Designing a minibinder for the SAM-like domain of a phage integrase

A surface rich in lysine and arginine poses a mixed chemical problem, because each positive charge sits at the end of a flexible hydrocarbon stem. At the largely helical site considered here, these residues lie among tyrosines, leucines and small polar side chains. The target is a phage integrase N-terminal SAM-like domain-containing protein from Lactobacillus delbrueckii, and the binder is a 63-residue minibinder. All structures and binding effects described here are inferred by computation, and none has been measured.

The target sequence is: MTNDITLAQTLDGATLDSFLLYLEDMPNTAKTYKSCIKRFKLWLKDQPDAQQPTTNTVRRYKEDLTKRGYKPNTVHLYMVAIKQWFKWLESIGKYPNIAQVRQVGQGQP

The starting binder sequence is: MRKLSDEEWDELRVFSVATNGESEAKRIMREIEGLSAEEIAKLLRKLGYVSVADVVIDMILEN

Folding the sequences together gives this model.
Amino acid sequence: MTNDITLAQTLDGATLDSFLLYLEDMPNTAKTYKSCIKRFKLWLKDQPDAQQPTTNTVRRYKEDLTKRGYKPNTVHLYMVAIKQWFKWLESIGKYPNIAQVRQVGQGQP
Amino acid sequence: MRKLSDEEWDELRVFSVATNGESEAKRIMREIEGLSAEEIAKLLRKLGYVSVADVVIDMILEN
């Protein structure tokens, strides 16, 4: 049952530190992603679905960043950081990748 | 009142480069030199660096 896993178990400092160590060959990327993930964690704390966020939660976050006035390339950076974090969490069996979204280029048919 | 640590300063610098490029980031970091965290966040927002200001705000909230 996937309901036994909560994001609270994955948000502790040791888990984030392990992800940043996974990025050790790209230290500036790791610092940048750290900043991005910290903001998402703080935002998530006030959300009704904080314990088990879903794809809709991540989509809502992207919308909120846009409404806050972030430039498109900055919003993209945040989404890449979150995507890589959840991809890593899934690879180690800690949480499903709720941020798995294909890169959007032009409008799709 | 709250000053950024050396680690927080570097984190902010790296984020500024990632979002604005090296040349603009140097200018940003010069503008905020010597300011408290609260003054930095306020100035960055006034200058239109909303995401950079938010990084500072998040640092303040973590303490």
């Amino acid at each position: 049952m996937t309901n036994d896993i909560t994001l609270a178990q994955t948000l502790d400092g040791a888990t984030l530190d392990s992800f940043l160590l996974y990025l050790e060959d790209m230290p500036n990327t790791a610092k940048t992603y750290k900043s991005c993930i910290k903001r998402f964690k703080l935002w998530l704390k006030d959300q009704p679905d904080a314990q088990q966020p879903t794809t809709n939660t991540v989509r809502r976050y992207k919308e909120d960043l846009t409404k806050r006035g972030y430039k498109p390339n900055t919003v993209h950076l945040y989404m890449v950081a979150i995507k890589q974090w959840f991809k890593w969490l899934e690879s180690i069996g800690k949480y499903p990748n709720i941020a798995q979204v294909r890169q959007v280029g032009q409008g799709q048919p | 009142m709250r000053k950024l640590s050396d680690e927080e300063w570097d984190e902010l610098r790296v984020f500024s480069v990632a979002t604005n490029g090296e040349s603009e980031a140097k200018r940003i970091m010069r503008e905020i030199e010597g300011l408290s965290a609260e003054e930095i966040a306020k100035l960055l927002r006034k200058l239109g660096y909303v995401s950079v200001a938010d990084v500072v705000i998040d640092m303040i909230l973590e303490n």

The binder engages mainly through helices 1 and 4. On helix 1, E7 and D10 form salt bridges with target K34 and K31, while V14 and F15 provide nonpolar contact. On helix 4, D54, D58 and E62 pair with the target's basic group of K38, R39 and R68. Each round makes one or two replacements in the working design, the best design found up to that point, and is judged against it.

Round 1 makes the replacement S51P in helix 4, which is predicted to be advantageous. Serine rests against target Y70, whereas proline reaches both Y70 and T74. Its compact ring may fit this patch well enough to outweigh the loss of contact between binder V50 and target Y70, and of packing between binder D54 and target R68. P51 enters the working design.

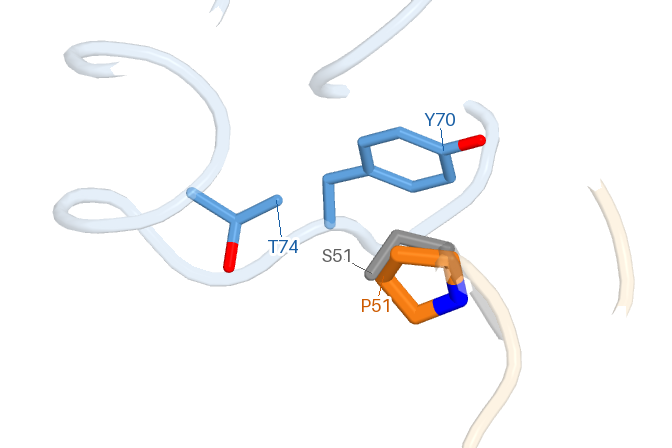
S51P beside target Y70 and T74, with the old side chain in gray, the new one in orange and target residues in blue. Each close-up shows one of several predicted models, with close polar atoms joined by dashes; the description keeps to bonds found in a majority of the models.

In round 2, K3R in a loop and E38K in helix 3 are together predicted to be advantageous. Neither position has a steady contact with the target before or after, so the contacts do not explain the gain. Both replacements are carried forward.

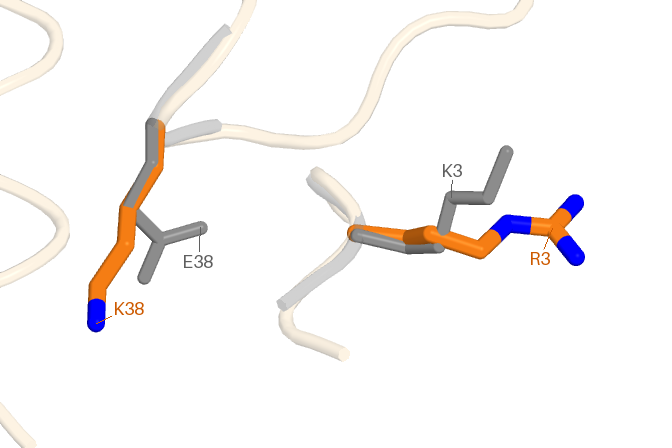
K3R and E38K, with no target residue near enough to draw.

Round 3 pairs V14N in helix 1 with V55Y in helix 4, and the result is predicted to be severely damaging. V14 lies against target N28 and K31, but asparagine only grazes N28. Binder E7 and D10 also lose their salt bridges, and E11 its packing against target K34. Since Y55 still meets target S35, a loosened helix 1 seems likely, though either replacement could be responsible.

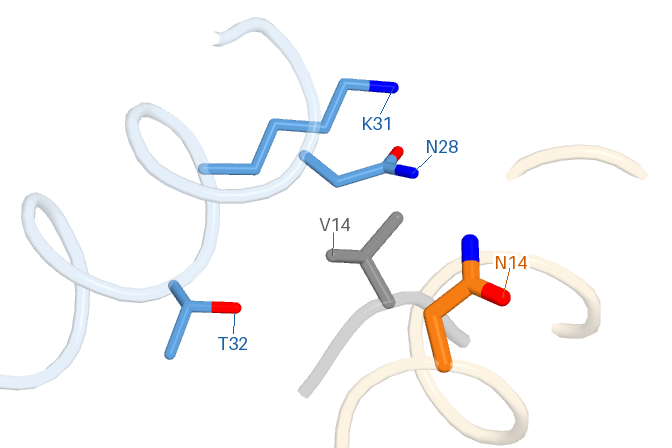
V14N with target N28, K31 and T32.

Round 4 introduces E11Q and A18I, both in helix 1, a combination predicted to be strongly damaging. Glutamine trades packing and a salt bridge with target K34 for a hydrogen bond to target S35. Isoleucine presses against target T32 and L77, which alanine only brushes. The cost may come from lost charge, added bulk or both.

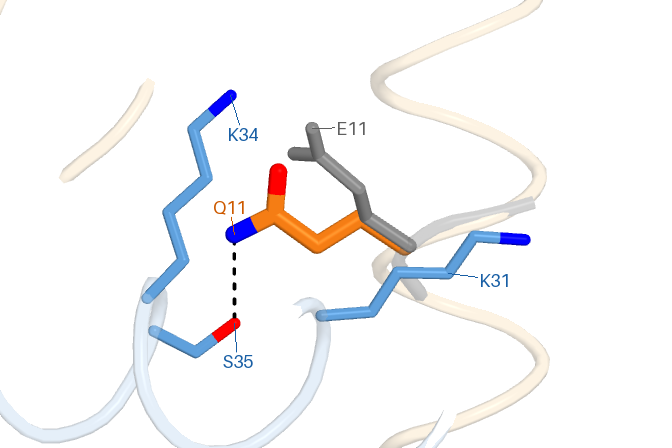
E11Q with target K31, K34 and S35.

The replacements of round 5, A18L and P51F, are predicted to be severely damaging. The binder can no longer be placed reliably on the target, so its new contacts are unknown. Both side chains grow, which suggests crowding near target T32 and L77 or near target Y70 and T74.

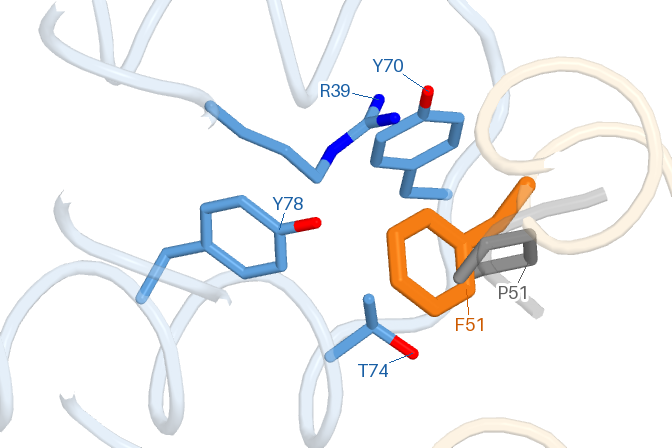
P51F with target R39, Y70, T74 and Y78.

Round 6 combines V14Q with D58Y in helix 4 and is predicted to be highly damaging. Glutamine keeps the valine's contacts and adds a hydrogen bond to target N28. Tyrosine lies against target S35 and K38, giving up the aspartate's contact with L42 and salt bridge to R39. Binder D54 also stops packing against that arginine. The aromatic ring may disturb this region, but its effect is not isolated.

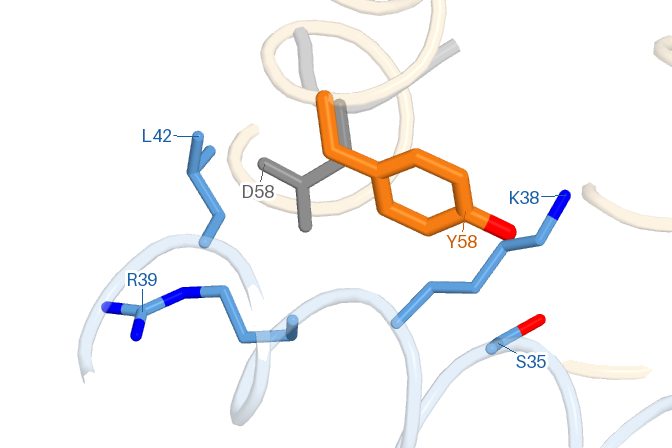
D58Y with target S35, K38, R39 and L42.

In round 7, V14S and I60M are predicted to be damaging. Position 60, in helix 4, has no steady target contact in either form. Serine retains contact with target K31 and gains a backbone hydrogen bond with T32, but leaves N28. Binder D10 loses its salt bridge, and E11 moves its own from target K34 to K38, so the new polar contacts apparently fail to compensate.

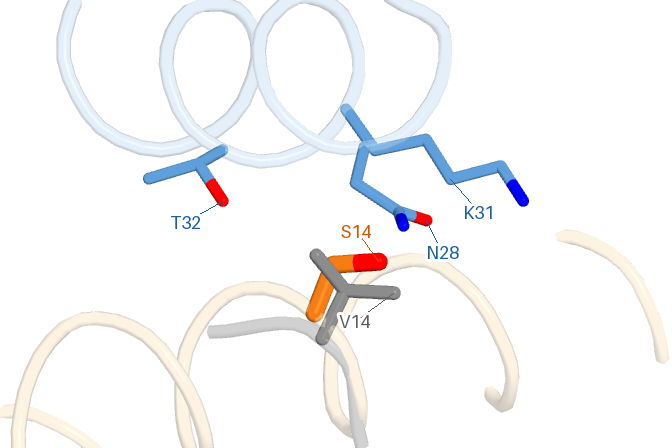
V14S with target N28, K31 and T32.

Round 8 tests P51V alone, and it is predicted to be severely damaging. Proline's fit against target Y70 and T74 gives way to a complex with no dependable arrangement. Nonpolar character is evidently not enough here. Because both serine and proline are accommodated, valine's branched shape may be the obstacle.

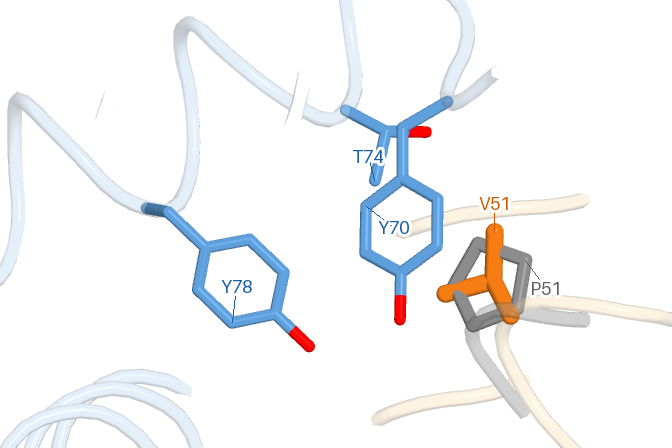
P51V with target Y70, T74 and Y78.

A18L, made by itself in round 9, is predicted to be strongly damaging. Leucine turns alanine's light contact with target T32 into closer packing, while binder E11 gains a hydrogen bond to target S35 and binder R13 approaches the like charge of target K31. A larger residue plausibly changes how helix 1 sits, which would also fit rounds 4 and 5.

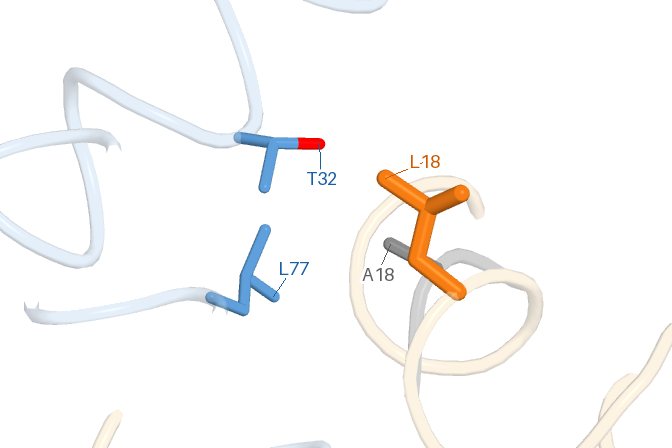
A18L with target T32 and L77.

Round 10 brings together D10Q in helix 1 and V50Y in helix 4, with an effect predicted to be damaging. The salt bridge to target K31 dwindles to a glancing contact. Tyrosine, like valine, only skims the target around R68 and Y70, and so seems to offer little in return for the lost charge pair.

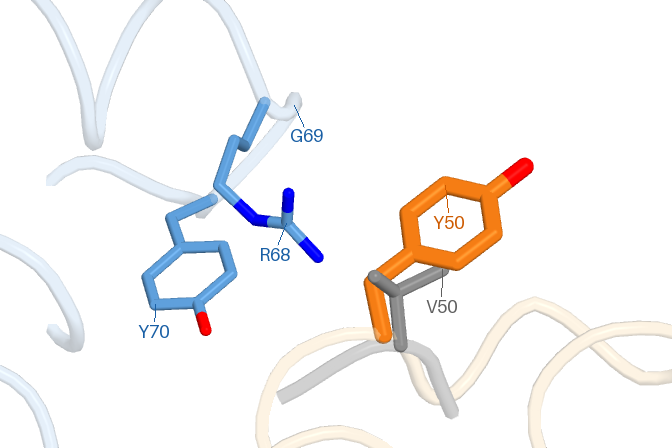
V50Y with target R68, G69 and Y70.

In round 11, D58V is predicted to be tolerated, with essentially no net change. Valine stays against target K38 and R39, presumably along their stems, but loses the salt bridge and the contact with target L42. Binder L61 now meets that leucine and binder T19 meets target T74, while binder D54 loses packing against target R39. Gains and losses appear to balance, and the working design keeps D58.

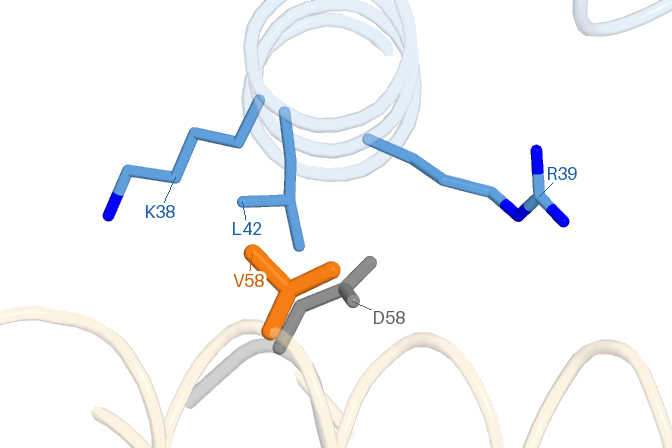
D58V with target K38, R39 and L42.

Round 12 joins R45F in helix 3 to D58V, and the pair is predicted to be advantageous. Valine again lies along target K38 and R39. Binder R45 has no steady contact, whereas F45 lightly touches target R68, against which binder V50 now settles. As D58V alone is neutral, the gain points to R45F, at least alongside valine, perhaps because it removes a positive charge near a basic surface. Both replacements are kept.

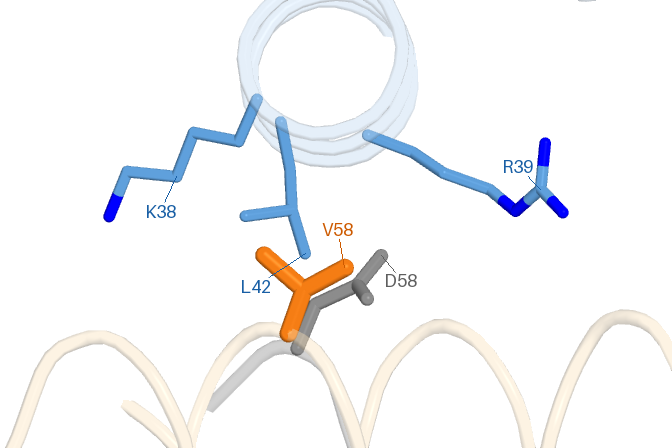
D58V, made here with R45F, beside target K38, R39 and L42.

For round 13, E7K in helix 1 with V58E is predicted to be severely damaging. Lysine replaces a salt bridge to target K34 with a close approach of like charges. Glutamate at position 58 touches target R39 and L42 but leaves K38. Repulsion is a reasonable contributor, although this round cannot apportion the loss.

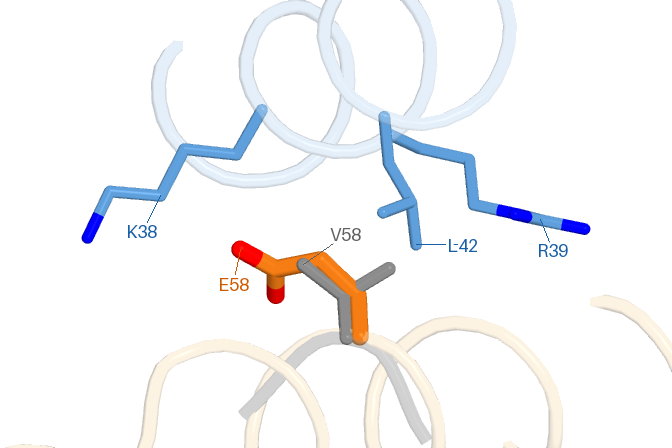
V58E with target K38, R39 and L42.

Round 14 isolates V58E, which is predicted to be severely damaging in its own right. Glutamate forms a salt bridge with target R39, yet it abandons target K38, and binder D54 loses its packing against the arginine. Aspartate and valine are both acceptable at position 58, so length may matter more than charge, a reading consistent with the tyrosine of round 6.

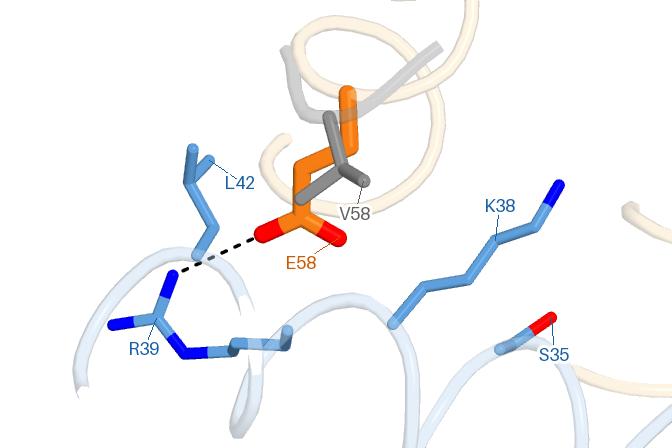
V58E with target S35, K38, R39 and L42.

In round 15, the helix 1 replacement F15R is predicted to be highly damaging. Phenylalanine nestles against target S35 and Y78, and with arginine no credible binding arrangement emerges. The change probably removes an aromatic anchor while pushing positive charge toward an already basic site.

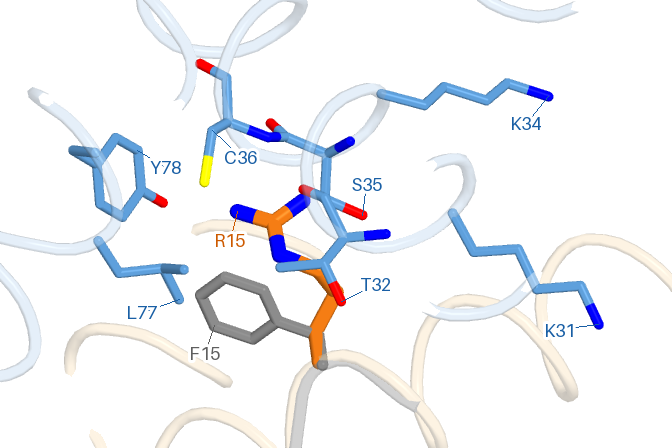
F15R laid onto the earlier design's pose, with target K31, T32, K34, S35, C36, L77 and Y78.

Round 16 applies E11Q and T19Q in helix 1, which are predicted to be damaging. T19 only brushes target T74 and L77, whereas Q19 hydrogen bonds to target T74 and the backbone of G69 and K71. However, the binder shifts: positions 7 and 11 lose their salt bridges to target K34, E7 takes over target K31 from D10, and V14 leaves target N28. The new hydrogen bonds seem not to repay this rearrangement.

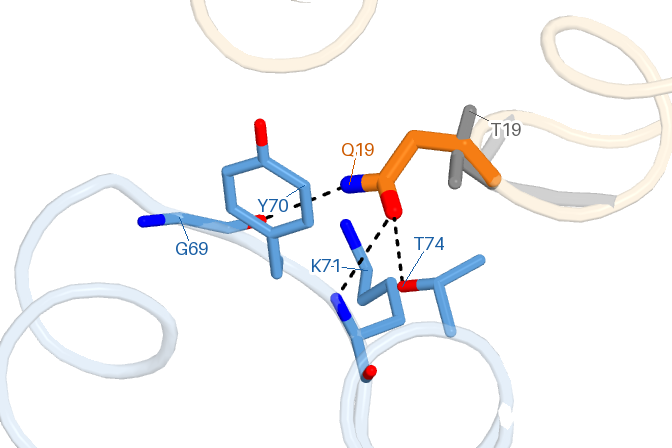
T19Q with target G69, Y70, K71 and T74, the old binder laid onto the new pose.

Round 17 makes D54V in helix 4, a replacement predicted to be severely damaging. The aspartate forms salt bridges with target R39 and R68 and a hydrogen bond with Y70. Valine can supply none of these, which probably explains why the binder no longer has a well-defined placement.

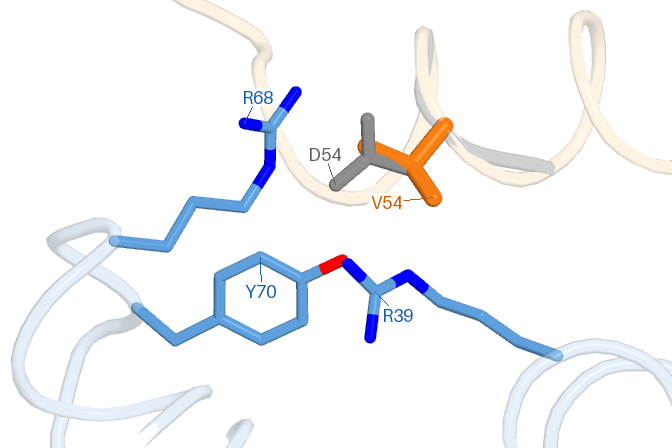
D54V laid onto the earlier design's pose, with target R39, R68 and Y70.

In round 18, V14D and P51I are predicted to be strongly damaging. The original residues cover target N28 and K31 and target Y70 and T74, respectively, while the variant's position on the target is uncertain. Isoleucine may repeat the branching problem of round 8, and aspartate removes a nonpolar contact surface, but their effects cannot be separated.

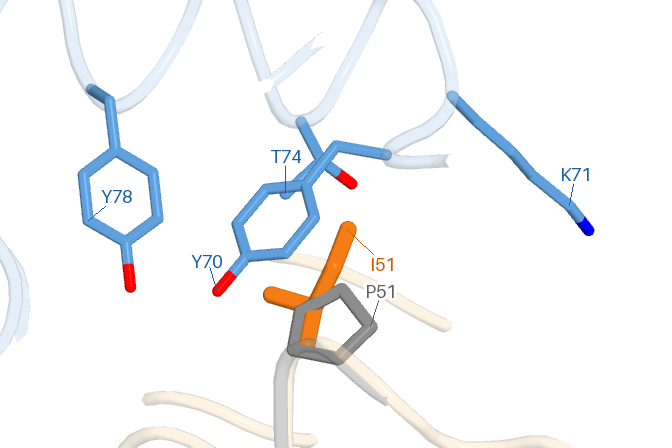
P51I laid onto the earlier design's pose, with target Y70, K71, T74 and Y78.

Round 19 couples T19W with F45Y, and the outcome is predicted to be severely damaging. Beforehand, T19 skims target T74 and L77 and F45 skims target R68; afterwards, no reliable complex is obtained. Tryptophan may be too large for the space, though a cost from the tyrosine hydroxyl cannot be excluded.

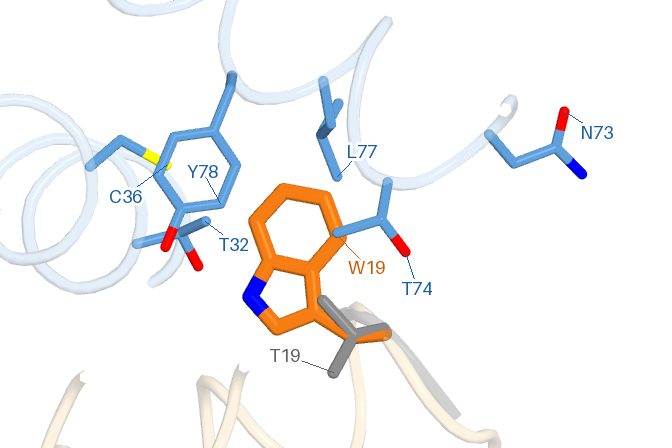
T19W with target T32, C36, N73, T74, L77 and Y78.

The best design overall is the working design established in round 12. It carries K3R, E38K, R45F, S51P and D58V, and is predicted to be far better than the starting binder, with a confidently modelled interface.

Its sequence is: MRRLSDEEWDELRVFSVATNGESEAKRIMREIEGLSAKEIAKLLFKLGYVPVADVVIVMILEN

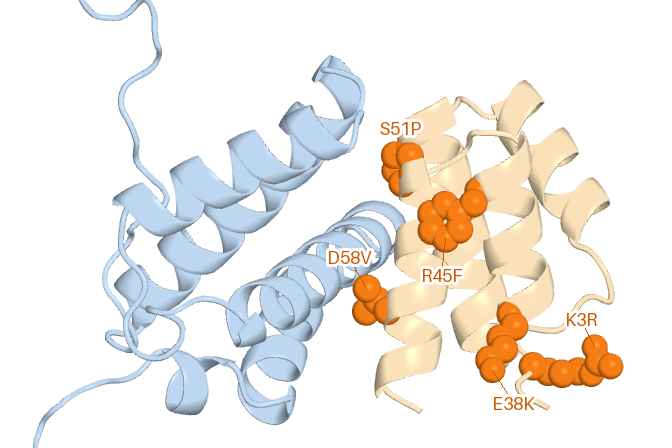
The final complex, with the target in pale blue, the binder in pale orange and side chains that differ from the start as orange spheres.

The predictions favor a binder that meets this basic site with well-placed acids and closely fitted nonpolar residues. On helix 1, that means acidic E7, D10 and E11 facing target K31 and K34, a compact nonpolar V14, and an aromatic F15 against target S35 and Y78. On helix 4, it means proline at 51 beside target Y70 and T74, aspartate at 54 between target R39 and R68, and a short side chain, valine or aspartate, at 58. Binder V55, L61 and E62 complete the modelled interface, and phenylalanine is preferred to arginine at binder position 45. The evidence is firmest for positions 15, 18, 51, 54 and 58, which are each tested alone.

The predictions disfavor added bulk at binder position 18, branched or large residues at 51, longer ones at 58, polar residues at 14, and new positive charge facing the site. They also favor preserving the existing salt bridges and packing of helix 1 over gaining hydrogen bonds at their expense.